Mutations in a nanobody against a SnoaL-like domain-containing protein

The target is a SnoaL-like domain-containing protein from leotiomyceta: MDTESVMKQLQAMEAKIEKLTAEADVRKLQHIYGYYLDKCLYKEVVDLFSDSPDAYVQFLNGRFRGKDSIRRLFIDRWSNYFVGGRNGPIHGWLLDHFIGQDVVDFQPGTNTAKYRGRTLMSAGTHKTLNPEYPGGQRQWWEGGVYENEYIKEDGVWKIFRLRYHPFWHGSVEKGWQDADKFVPLFKETYPANPQGPDELWDGGDLWPDTRVVPFHYVHPVTGRQVADEDLQAPKWREPASSAPPARVIDDWTA

The starting nanobody is: EVQLVESGGGVVQPGGSLRLSCAASGFIIFREVMYWYRQAAGIERELIARIDFDGSTSYVDSVKGRFTISRDNSENTMYLQMNSLRAEDTGLYYCAKVDFSFWDPDKIIWGQGTLVTVSS

Folding the sequences together gives this model.
Amino acid sequence: MDTESVMKQLQAMEAKIEKLTAEADVRKLQHIYGYYLDKCLYKEVVDLFSDSPDAYVQFLNGRFRGKDSIRRLFIDRWSNYFVGGRNGPIHGWLLDHFIGQDVVDFQPGTNTAKYRGRTLMSAGTHKTLNPEYPGGQRQWWEGGVYENEYIKEDGVWKIFRLRYHPFWHGSVEKGWQDADKFVPLFKETYPANPQGPDELWDGGDLWPDTRVVPFHYVHPVTGRQVADEDLQAPKWREPASSAPPARVIDDWTA
Amino acid sequence: EVQLVESGGGVVQPGGSLRLSCAASGFIIFREVMYWYRQAAGIERELIARIDFDGSTSYVDSVKGRFTISRDNSENTMYLQMNSLRAEDTGLYYCAKVDFSFWDPDKIIWGQGTLVTVSS
Repeated sequence: MDTESVMKQLQAMEAKIEKLTAEADVRKLQHIYGYYLDKCLYKEVVDLFSDSPDAYVQFLNGRFRGKDSIRRLFIDRWSNYFVGGRNGPIHGWLLDHFIGQDVVDFQPGTNTAKYRGRTLMSAGTHKTLNPEYPGGQRQWWEGGVYENEYIKEDGVWKIFRLRYHPFWHGSVEKGWQDADKFVPLFKETYPANPQGPDELWDGGDLWPDTRVVPFHYVHPVTGRQVADEDLQAPKWREPASSAPPARVIDDWTA
Repeated sequence: EVQLVESGGGVVQPGGSLRLSCAASGFIIFREVMYWYRQAAGIERELIARIDFDGSTSYVDSVKGRFTISRDNSENTMYLQMNSLRAEDTGLYYCAKVDFSFWDPDKIIWGQGTLVTVSS
């Protein structure tokens, strides 16, 4: 084996190590985000983000672009609303995100990575929480999908774009079956809304419309993209009383 | 119950000064992010100053160095000291806070506004 062949093998091995390491680091970063978020450690959350003016967080139908706007979401709005402006939890407030089932993709020789993940979230108040707490006593849960980007700057992975798509949202008592829209959408951008997004983004309703959040990756077997028309969910619904039976189960074996 | 009342507006010549007040009731002002806006005739409201719950401040470039936002916790009142006033500073001045409604991300509590007129 000549020197040129050995060097090519070493470069291929380095690329594989770079890929595996980057994907592990990015997965860890997103899970750390969840642990800080759940305990209202919003200063720690903001510090996970790149200082690039192109970095953003997507929340509801809005994007908060650049570090100042990202602080506006997590600190001006979320810290103020949930914990009265402190950094850290308060008695009796629950936020609890399971973040995982993640797909991470990194191309060796570049400095960005892409991520798809899910969350199942439980939130609400303990009965001993101060009754003057905004929003009153509540318990709800939510499913959501991330399609995120990360950037490596000076050897450190940071969140570059955090695109959260709430999928369904409902009270514990009624669940997703009776759920309406998660929250009213933003109508105003910053600075008309002093805690609002920099731009509105209309991804449409994911539930009950069942729209598919586009994938950053191609099909792992065929190499093809999912067709754009298959990402849309038909608005056609059949009432239970008028829906044709999909199949009479008792007859399918006769 | 949550209310904001502005005062201190008036007529002043260019180069003059005014001090606006925003008296808050129904909440504790120093535990909030508070804002000053202004609105000239025919123009949308403009955010001009912000004071954070830790006392940090920020300003739009057109007023930076001339306007100072502050608060007095004993009076539950926010202030806007306006120096070196210019004709383009003419307008209605509003204090504001976000209403903490999870169900309405655009809900803002406004004062009634106080008129500032800068003319020679």

All structures and binding effects described here are computed rather than measured.

The first candidate carries Asp106Gly in the binder's CDR3 (numbering runs sequentially along each chain). Asp106 rests against target Phe186, Lys187 and Glu188, hydrogen-bonding to the backbone of the last two and to Asn193. In terms of predicted binding, the mutation is a large step backward from the starting design, which remains the parent. The variant cannot be placed reliably, probably because glycine has no side chain to hold that target loop.

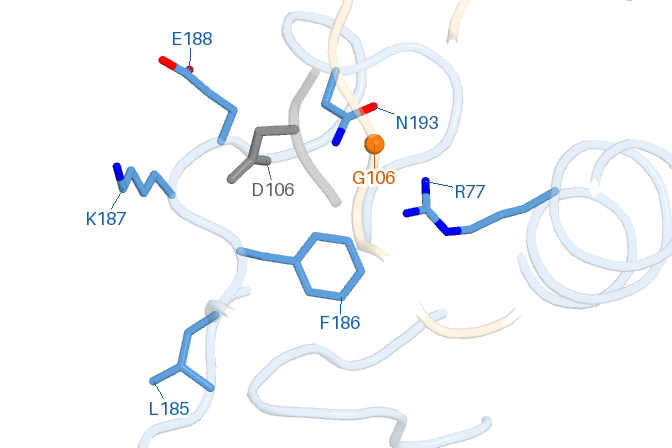
Asp106Gly overlaid on the parent's pose, with the old side chain gray, the new residue orange, and target residues including Lys187, Glu188 and Asn193 blue. The close-ups each come from a single predicted structure, whose polar contacts are dashed; the description keeps to bonds found in a majority of the models.

Next is Phe100Thr in CDR3, where the ring lies against target Asn80 and Tyr81. Incorporating it is predicted to boost affinity, and this candidate becomes the parent. Threonine keeps the Tyr81 contact, so a small side chain may simply sit more comfortably against this helix.

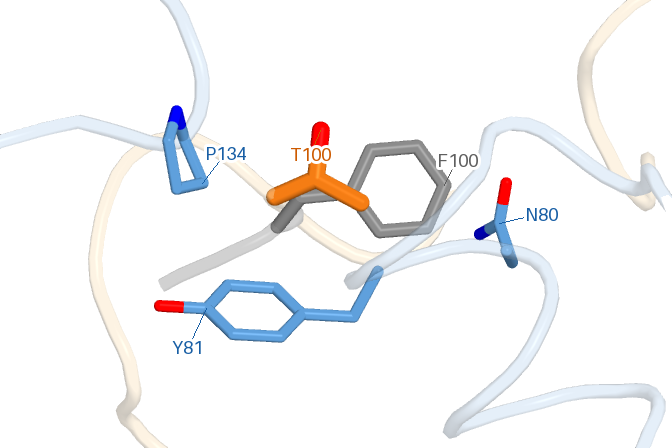
Phe100Thr beside target Asn80, Tyr81 and Pro134.

Phe102Thr replaces another CDR3 ring, which in this parent only grazes target Tyr81. The modelled complex holds together far more tightly, and the mutation is carried forward. The backbone of Thr102 hydrogen-bonds to Tyr81, suggesting that shedding the bulky ring lets the loop settle against the target.

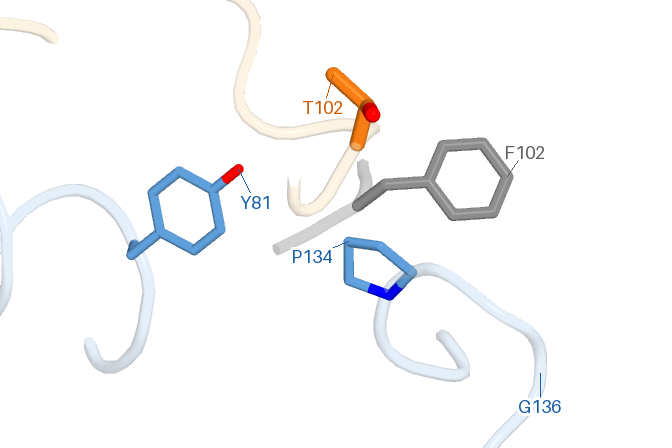
Phe102Thr with target Tyr81, Pro134 and Gly136.

In CDR1, Val33Ile enlarges a side chain that touches target Asp76. Put simply, the binder is expected to stick about as before, so the parent keeps valine. Isoleucine still meets Asp76. Nearby, binder Phe53 trades target Ile75 and Ser79 for Gly84, and binder Glu32 loses its hydrogen bond to target Asn80, a rearrangement with no apparent net benefit.

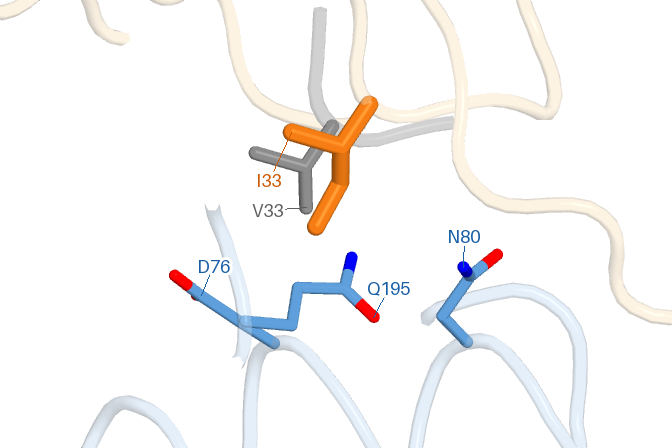
Val33Ile near target Asp76, Asn80 and Gln195.

Phe53Trp alters the CDR2 ring that covers target Ile75, Ser79, Asn80 and Gly85. For computed binding, this is neither a clear gain nor a clear loss, and it is not kept. Tryptophan reaches additionally to target Lys43, Arg86 and Asn87, gives up Asn80, and hydrogen-bonds to Ser79 and the Ile75 backbone. Binder Asp54 also gains a salt bridge to Lys43. The contacts do not explain why all this brings no advantage.

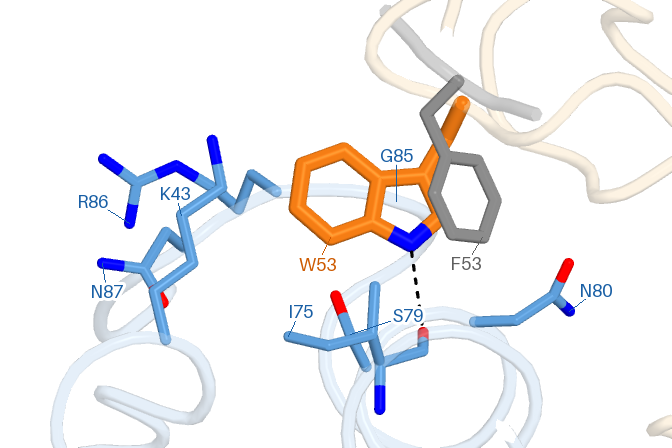
Phe53Trp among target Lys43, Ile75, Ser79, Gly85, Arg86 and Asn87.

Back in CDR3, Thr102Ile changes the residue whose backbone bonds to target Tyr81. Introducing it is expected to reduce affinity, so threonine stays. The backbone bond survives, but binder Asp106 no longer lies against target Glu188. With both isoleucine and phenylalanine behind threonine, this position seems to prefer something small and polar.

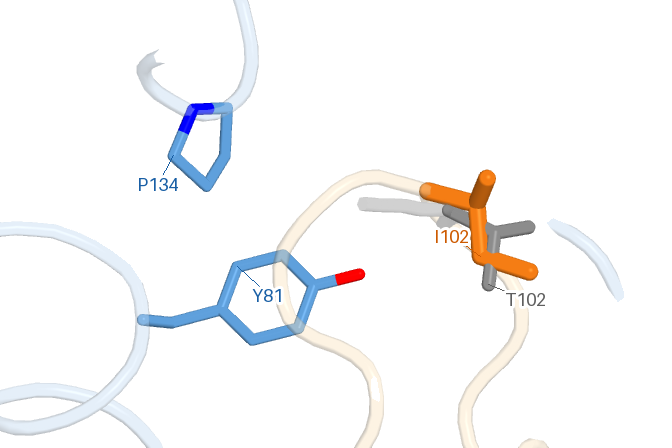
Thr102Ile next to target Tyr81 and Pro134.

Phe53Glu puts a carboxylate in place of the ring spanning target Ile75, Ser79, Asn80 and Gly85. This variant is predicted to bind less tightly than the parent and is set aside. Glutamate retains only Gly85, probably because a flexible, charged chain cannot cover the helix as a flat ring does.

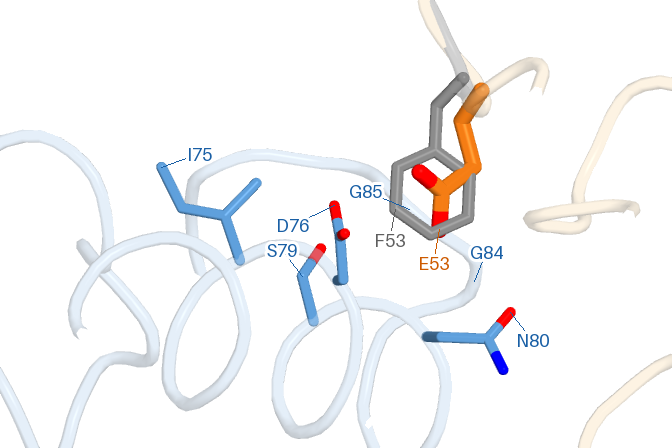
Phe53Glu with target Ile75, Asp76, Ser79, Asn80 and Gly85.

The next candidate combines Arg50Tyr and Phe53Ile in CDR2. Arg50 forms a salt bridge with target Asp76, on the same helix that Phe53 covers. In short, the pair makes the modelled binder stick much less tightly, and neither mutation is adopted. Tyr50 just brushes target Tyr190, and Ile53 reaches only target Gly85. Both the lost charge pair and the lost ring could matter, but this candidate cannot separate them.

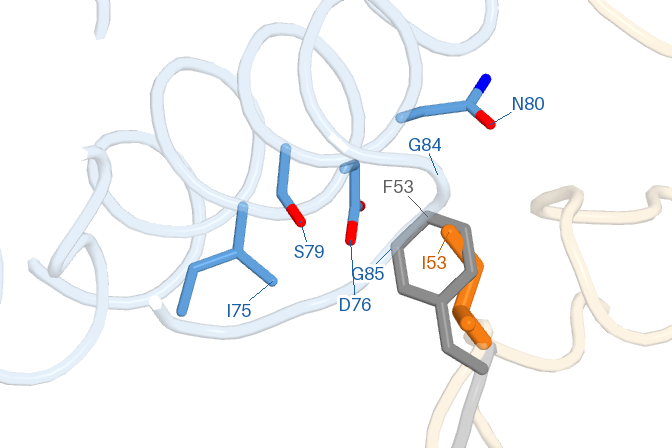
Phe53Ile alongside target Ile75, Ser79, Asn80 and Gly85.

Val98Asn and Asp106Leu come together in CDR3. Val98 touches target Gln195, while Asp106 bonds to target Lys187, Glu188 and Asn193. In predicted binding, the combination falls far behind the parent, which stands. No trustworthy model of the complex emerges. Leucine cannot supply the carboxylate's hydrogen bonds, which fits the glycine result, although Asn98 may share the blame.

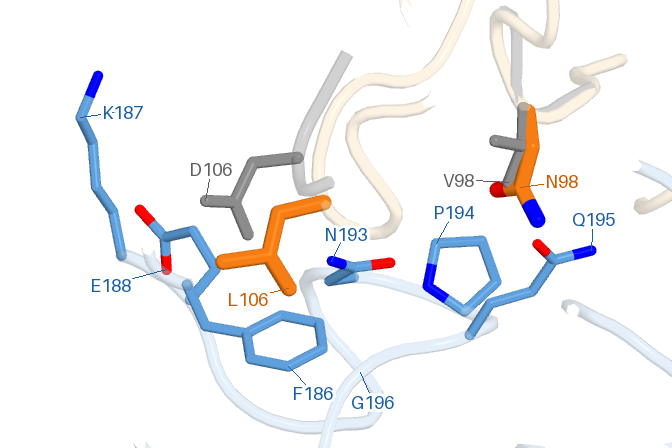
Asp106Leu and Val98Asn overlaid on the parent's pose, with target Lys187, Glu188, Asn193 and Gln195.

Pro105Ile changes a CDR3 proline that nestles against target Pro184, Leu185 and Phe186 and bonds through its backbone to Asn193. Making this mutation lowers the computed affinity, so proline is retained. Isoleucine keeps Phe186 and the Asn193 bond and meets target Arg77, but loses Pro184 and Leu185, while binder Asp106 stops packing against target Glu188. The proline ring probably both fits this surface and positions its neighbor.

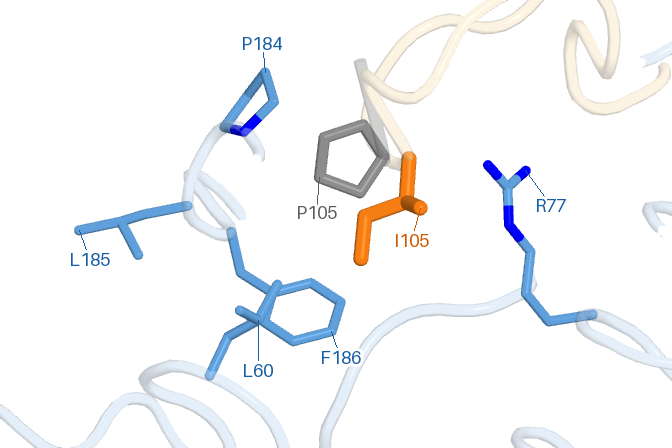
Pro105Ile amid target Arg77, Pro184, Leu185 and Phe186.

Another candidate pairs Tyr35Ser with Pro105Glu. Tyr35 in CDR1 lies on target Pro194 and hydrogen-bonds to Gln195, and Pro105 contacts target Pro184 through Phe186. The resulting complex is predicted to be much weaker than the parent's, and the pair is dropped. Its binding geometry is too uncertain to read. Removing two rings that fit the target's loop surface is a plausible cause, though their shares are unknown.

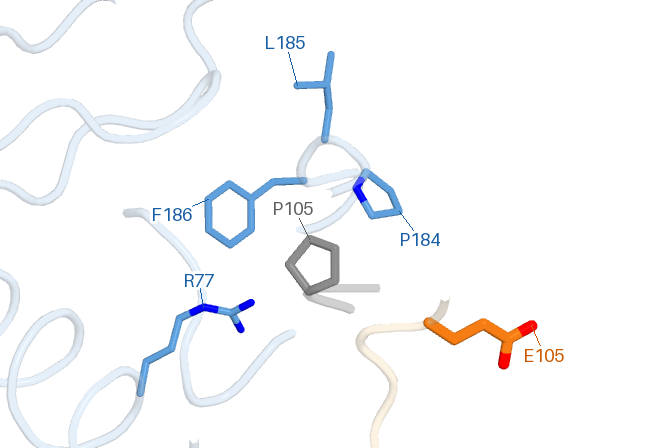
Pro105Glu overlaid on the parent's pose, near target Arg77, Pro184, Leu185 and Phe186.

Pro105Phe swaps the same proline, with its contacts to target Pro184 through Phe186, for an aromatic residue. Simply put, the binder is expected to stick less tightly, and the parent is unchanged. Phenylalanine reaches target Phe59, Arg77 and Trp78 and preserves Phe186 and the Asn193 bond. Like isoleucine, it loses Pro184 and Leu185, so new packing apparently cannot replace proline's shape and rigidity.

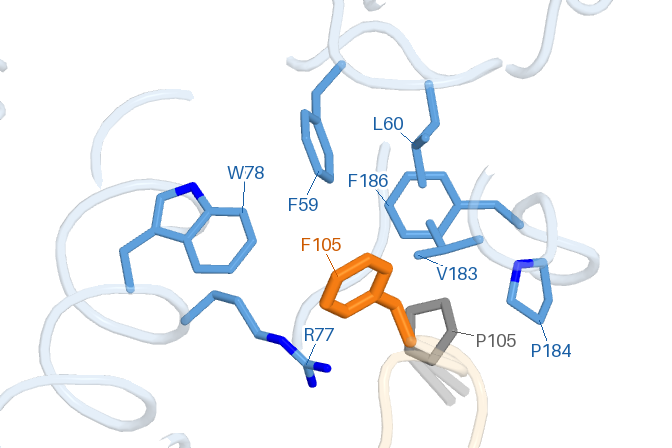
Pro105Phe with target Phe59, Arg77, Trp78, Pro184 and Phe186.

Arg50Tyr now appears alone, replacing the salt-bridge partner of target Asp76. For modelled binding it is a step backward, so arginine stays. Tyrosine again only skims target Tyr190, and a new salt bridge between binder Asp52 and target Arg71 does not seem to compensate. The setback is smaller than with the earlier pair, implying that Phe53Ile added a cost there.

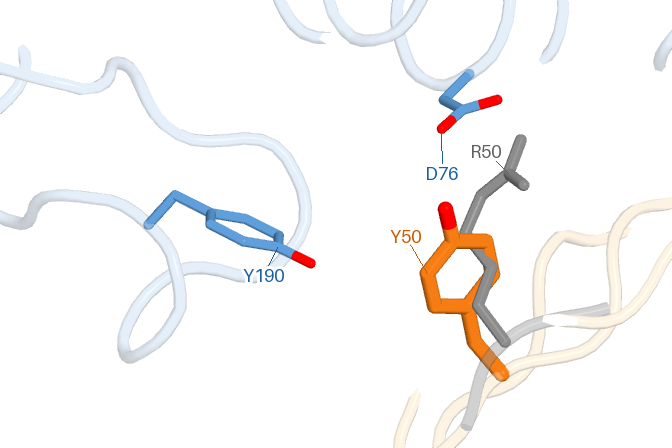
Arg50Tyr with target Asp76 and Tyr190.

Glu32Asn in CDR1 is combined with Asp54Glu in CDR2. Glu32 hydrogen-bonds to target Asn80, whereas Asp54 has no persistent partner on the target. Incorporating both is predicted to raise affinity, making this candidate the parent. Asn32 hardly reaches Asn80, while Glu54 forms a salt bridge with target Lys43. Glutamate's extra reach is an attractive explanation, but neither mutation is tested alone.

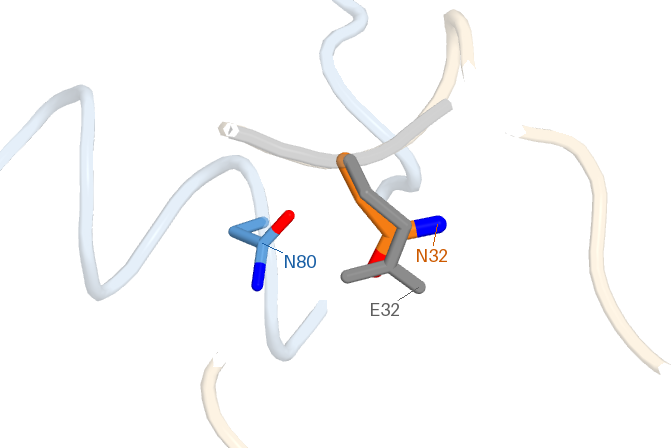
Glu32Asn beside target Asn80.

Thr100Lys and Asp106Gln alter CDR3, where Thr100 now touches target Asn80 and Tyr81, and Asp106 still grips target Phe186 through Glu188 and Asn193. The variant is computed to bind far less tightly and is not carried forward. Lys100 hydrogen-bonds to Asn80 but leaves Tyr81. Gln106 keeps its bonds to Lys187 and Asn193 but loses Phe186 and Glu188. Other contacts shift too, with binder Val33 losing its backbone bond to Asn80. A longer, neutral side chain at 106 probably fits the loop poorly, though the lysine may also contribute.

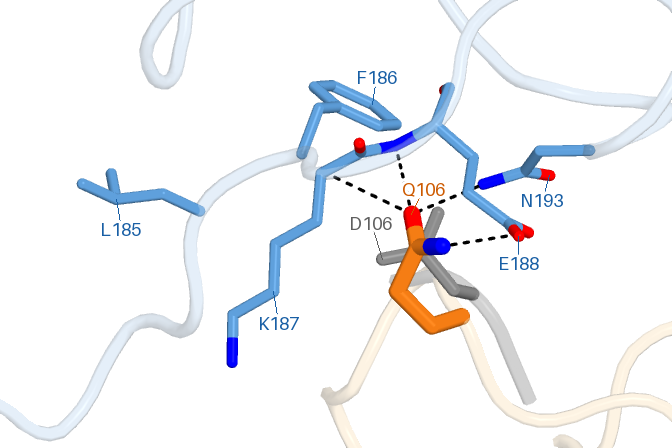
Asp106Gln with target Phe186, Lys187, Glu188 and Asn193.

Tyr35Trp enlarges the CDR1 ring that rests on target Pro194 and bonds to Gln195. Put plainly, the binder is predicted to stick much less tightly, so tyrosine stays. Tryptophan touches Pro194 and target Asp76 but lacks the Gln195 bond, and a backbone bond from binder Pro105 switches from target Arg77 to Gln195. The site seems to need tyrosine's size and hydroxyl.

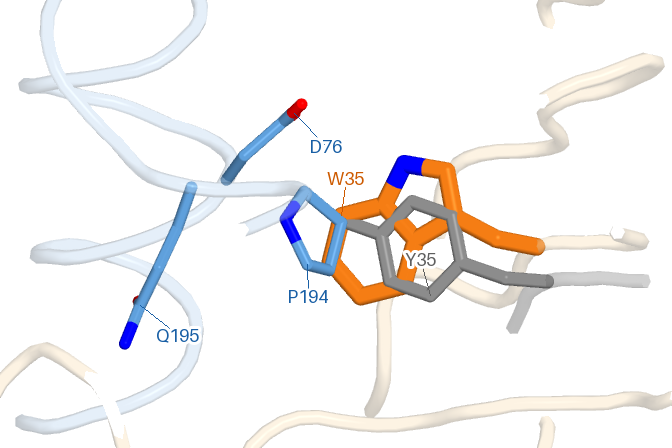
Tyr35Trp near target Asp76, Pro194 and Gln195.

The best design overall carries Glu32Asn, Asp54Glu, Phe100Thr and Phe102Thr, and its predicted binding is far better than that of the starting nanobody. Its interface is modelled with confidence, and its sequence is: EVQLVESGGGVVQPGGSLRLSCAASGFIIFRNVMYWYRQAAGIERELIARIDFEGSTSYVDSVKGRFTISRDNSENTMYLQMNSLRAEDTGLYYCAKVDTSTWDPDKIIWGQGTLVTVSS

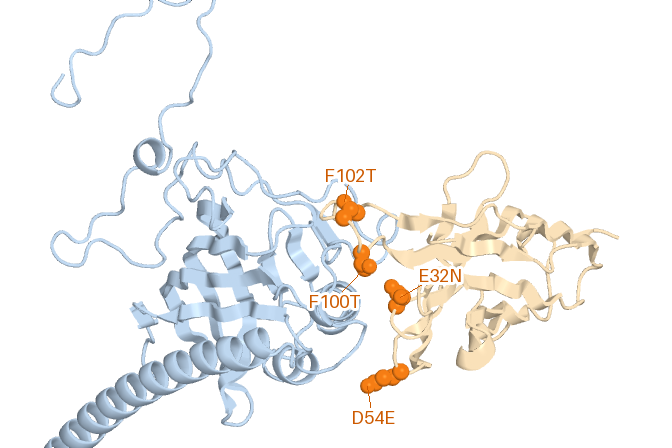
The final complex, with the target pale blue, the binder pale orange, and side chains that differ from the start as orange spheres.

The predictions favor a binder that holds two parts of this target. Along the target loop from Pro184 to Gln195, they favor binder Asp106 for its hydrogen bonds, Pro105 for its compact ring, and Tyr35 for packing on Pro194 while bonding to Gln195. Binder Tyr37, Leu47, Val98 and Ile108 also line this loop, though none is varied alone. Along the target helix from Ile75 to Phe82, they favor binder Arg50 opposite Asp76, an aromatic ring at 53, and small, polar threonines at 100 and 102 beside Tyr81. Binder Asn32 and Glu54 are favored as a pair, with the glutamate reaching target Lys43.

The same predictions argue against replacing Asp106, Pro105 or Tyr35, removing the positive charge at 50, putting a carboxylate at 53, or using bulky hydrophobic residues at 100 and 102. A larger side chain that touches more of the target is not, for that reason alone, expected to bind better.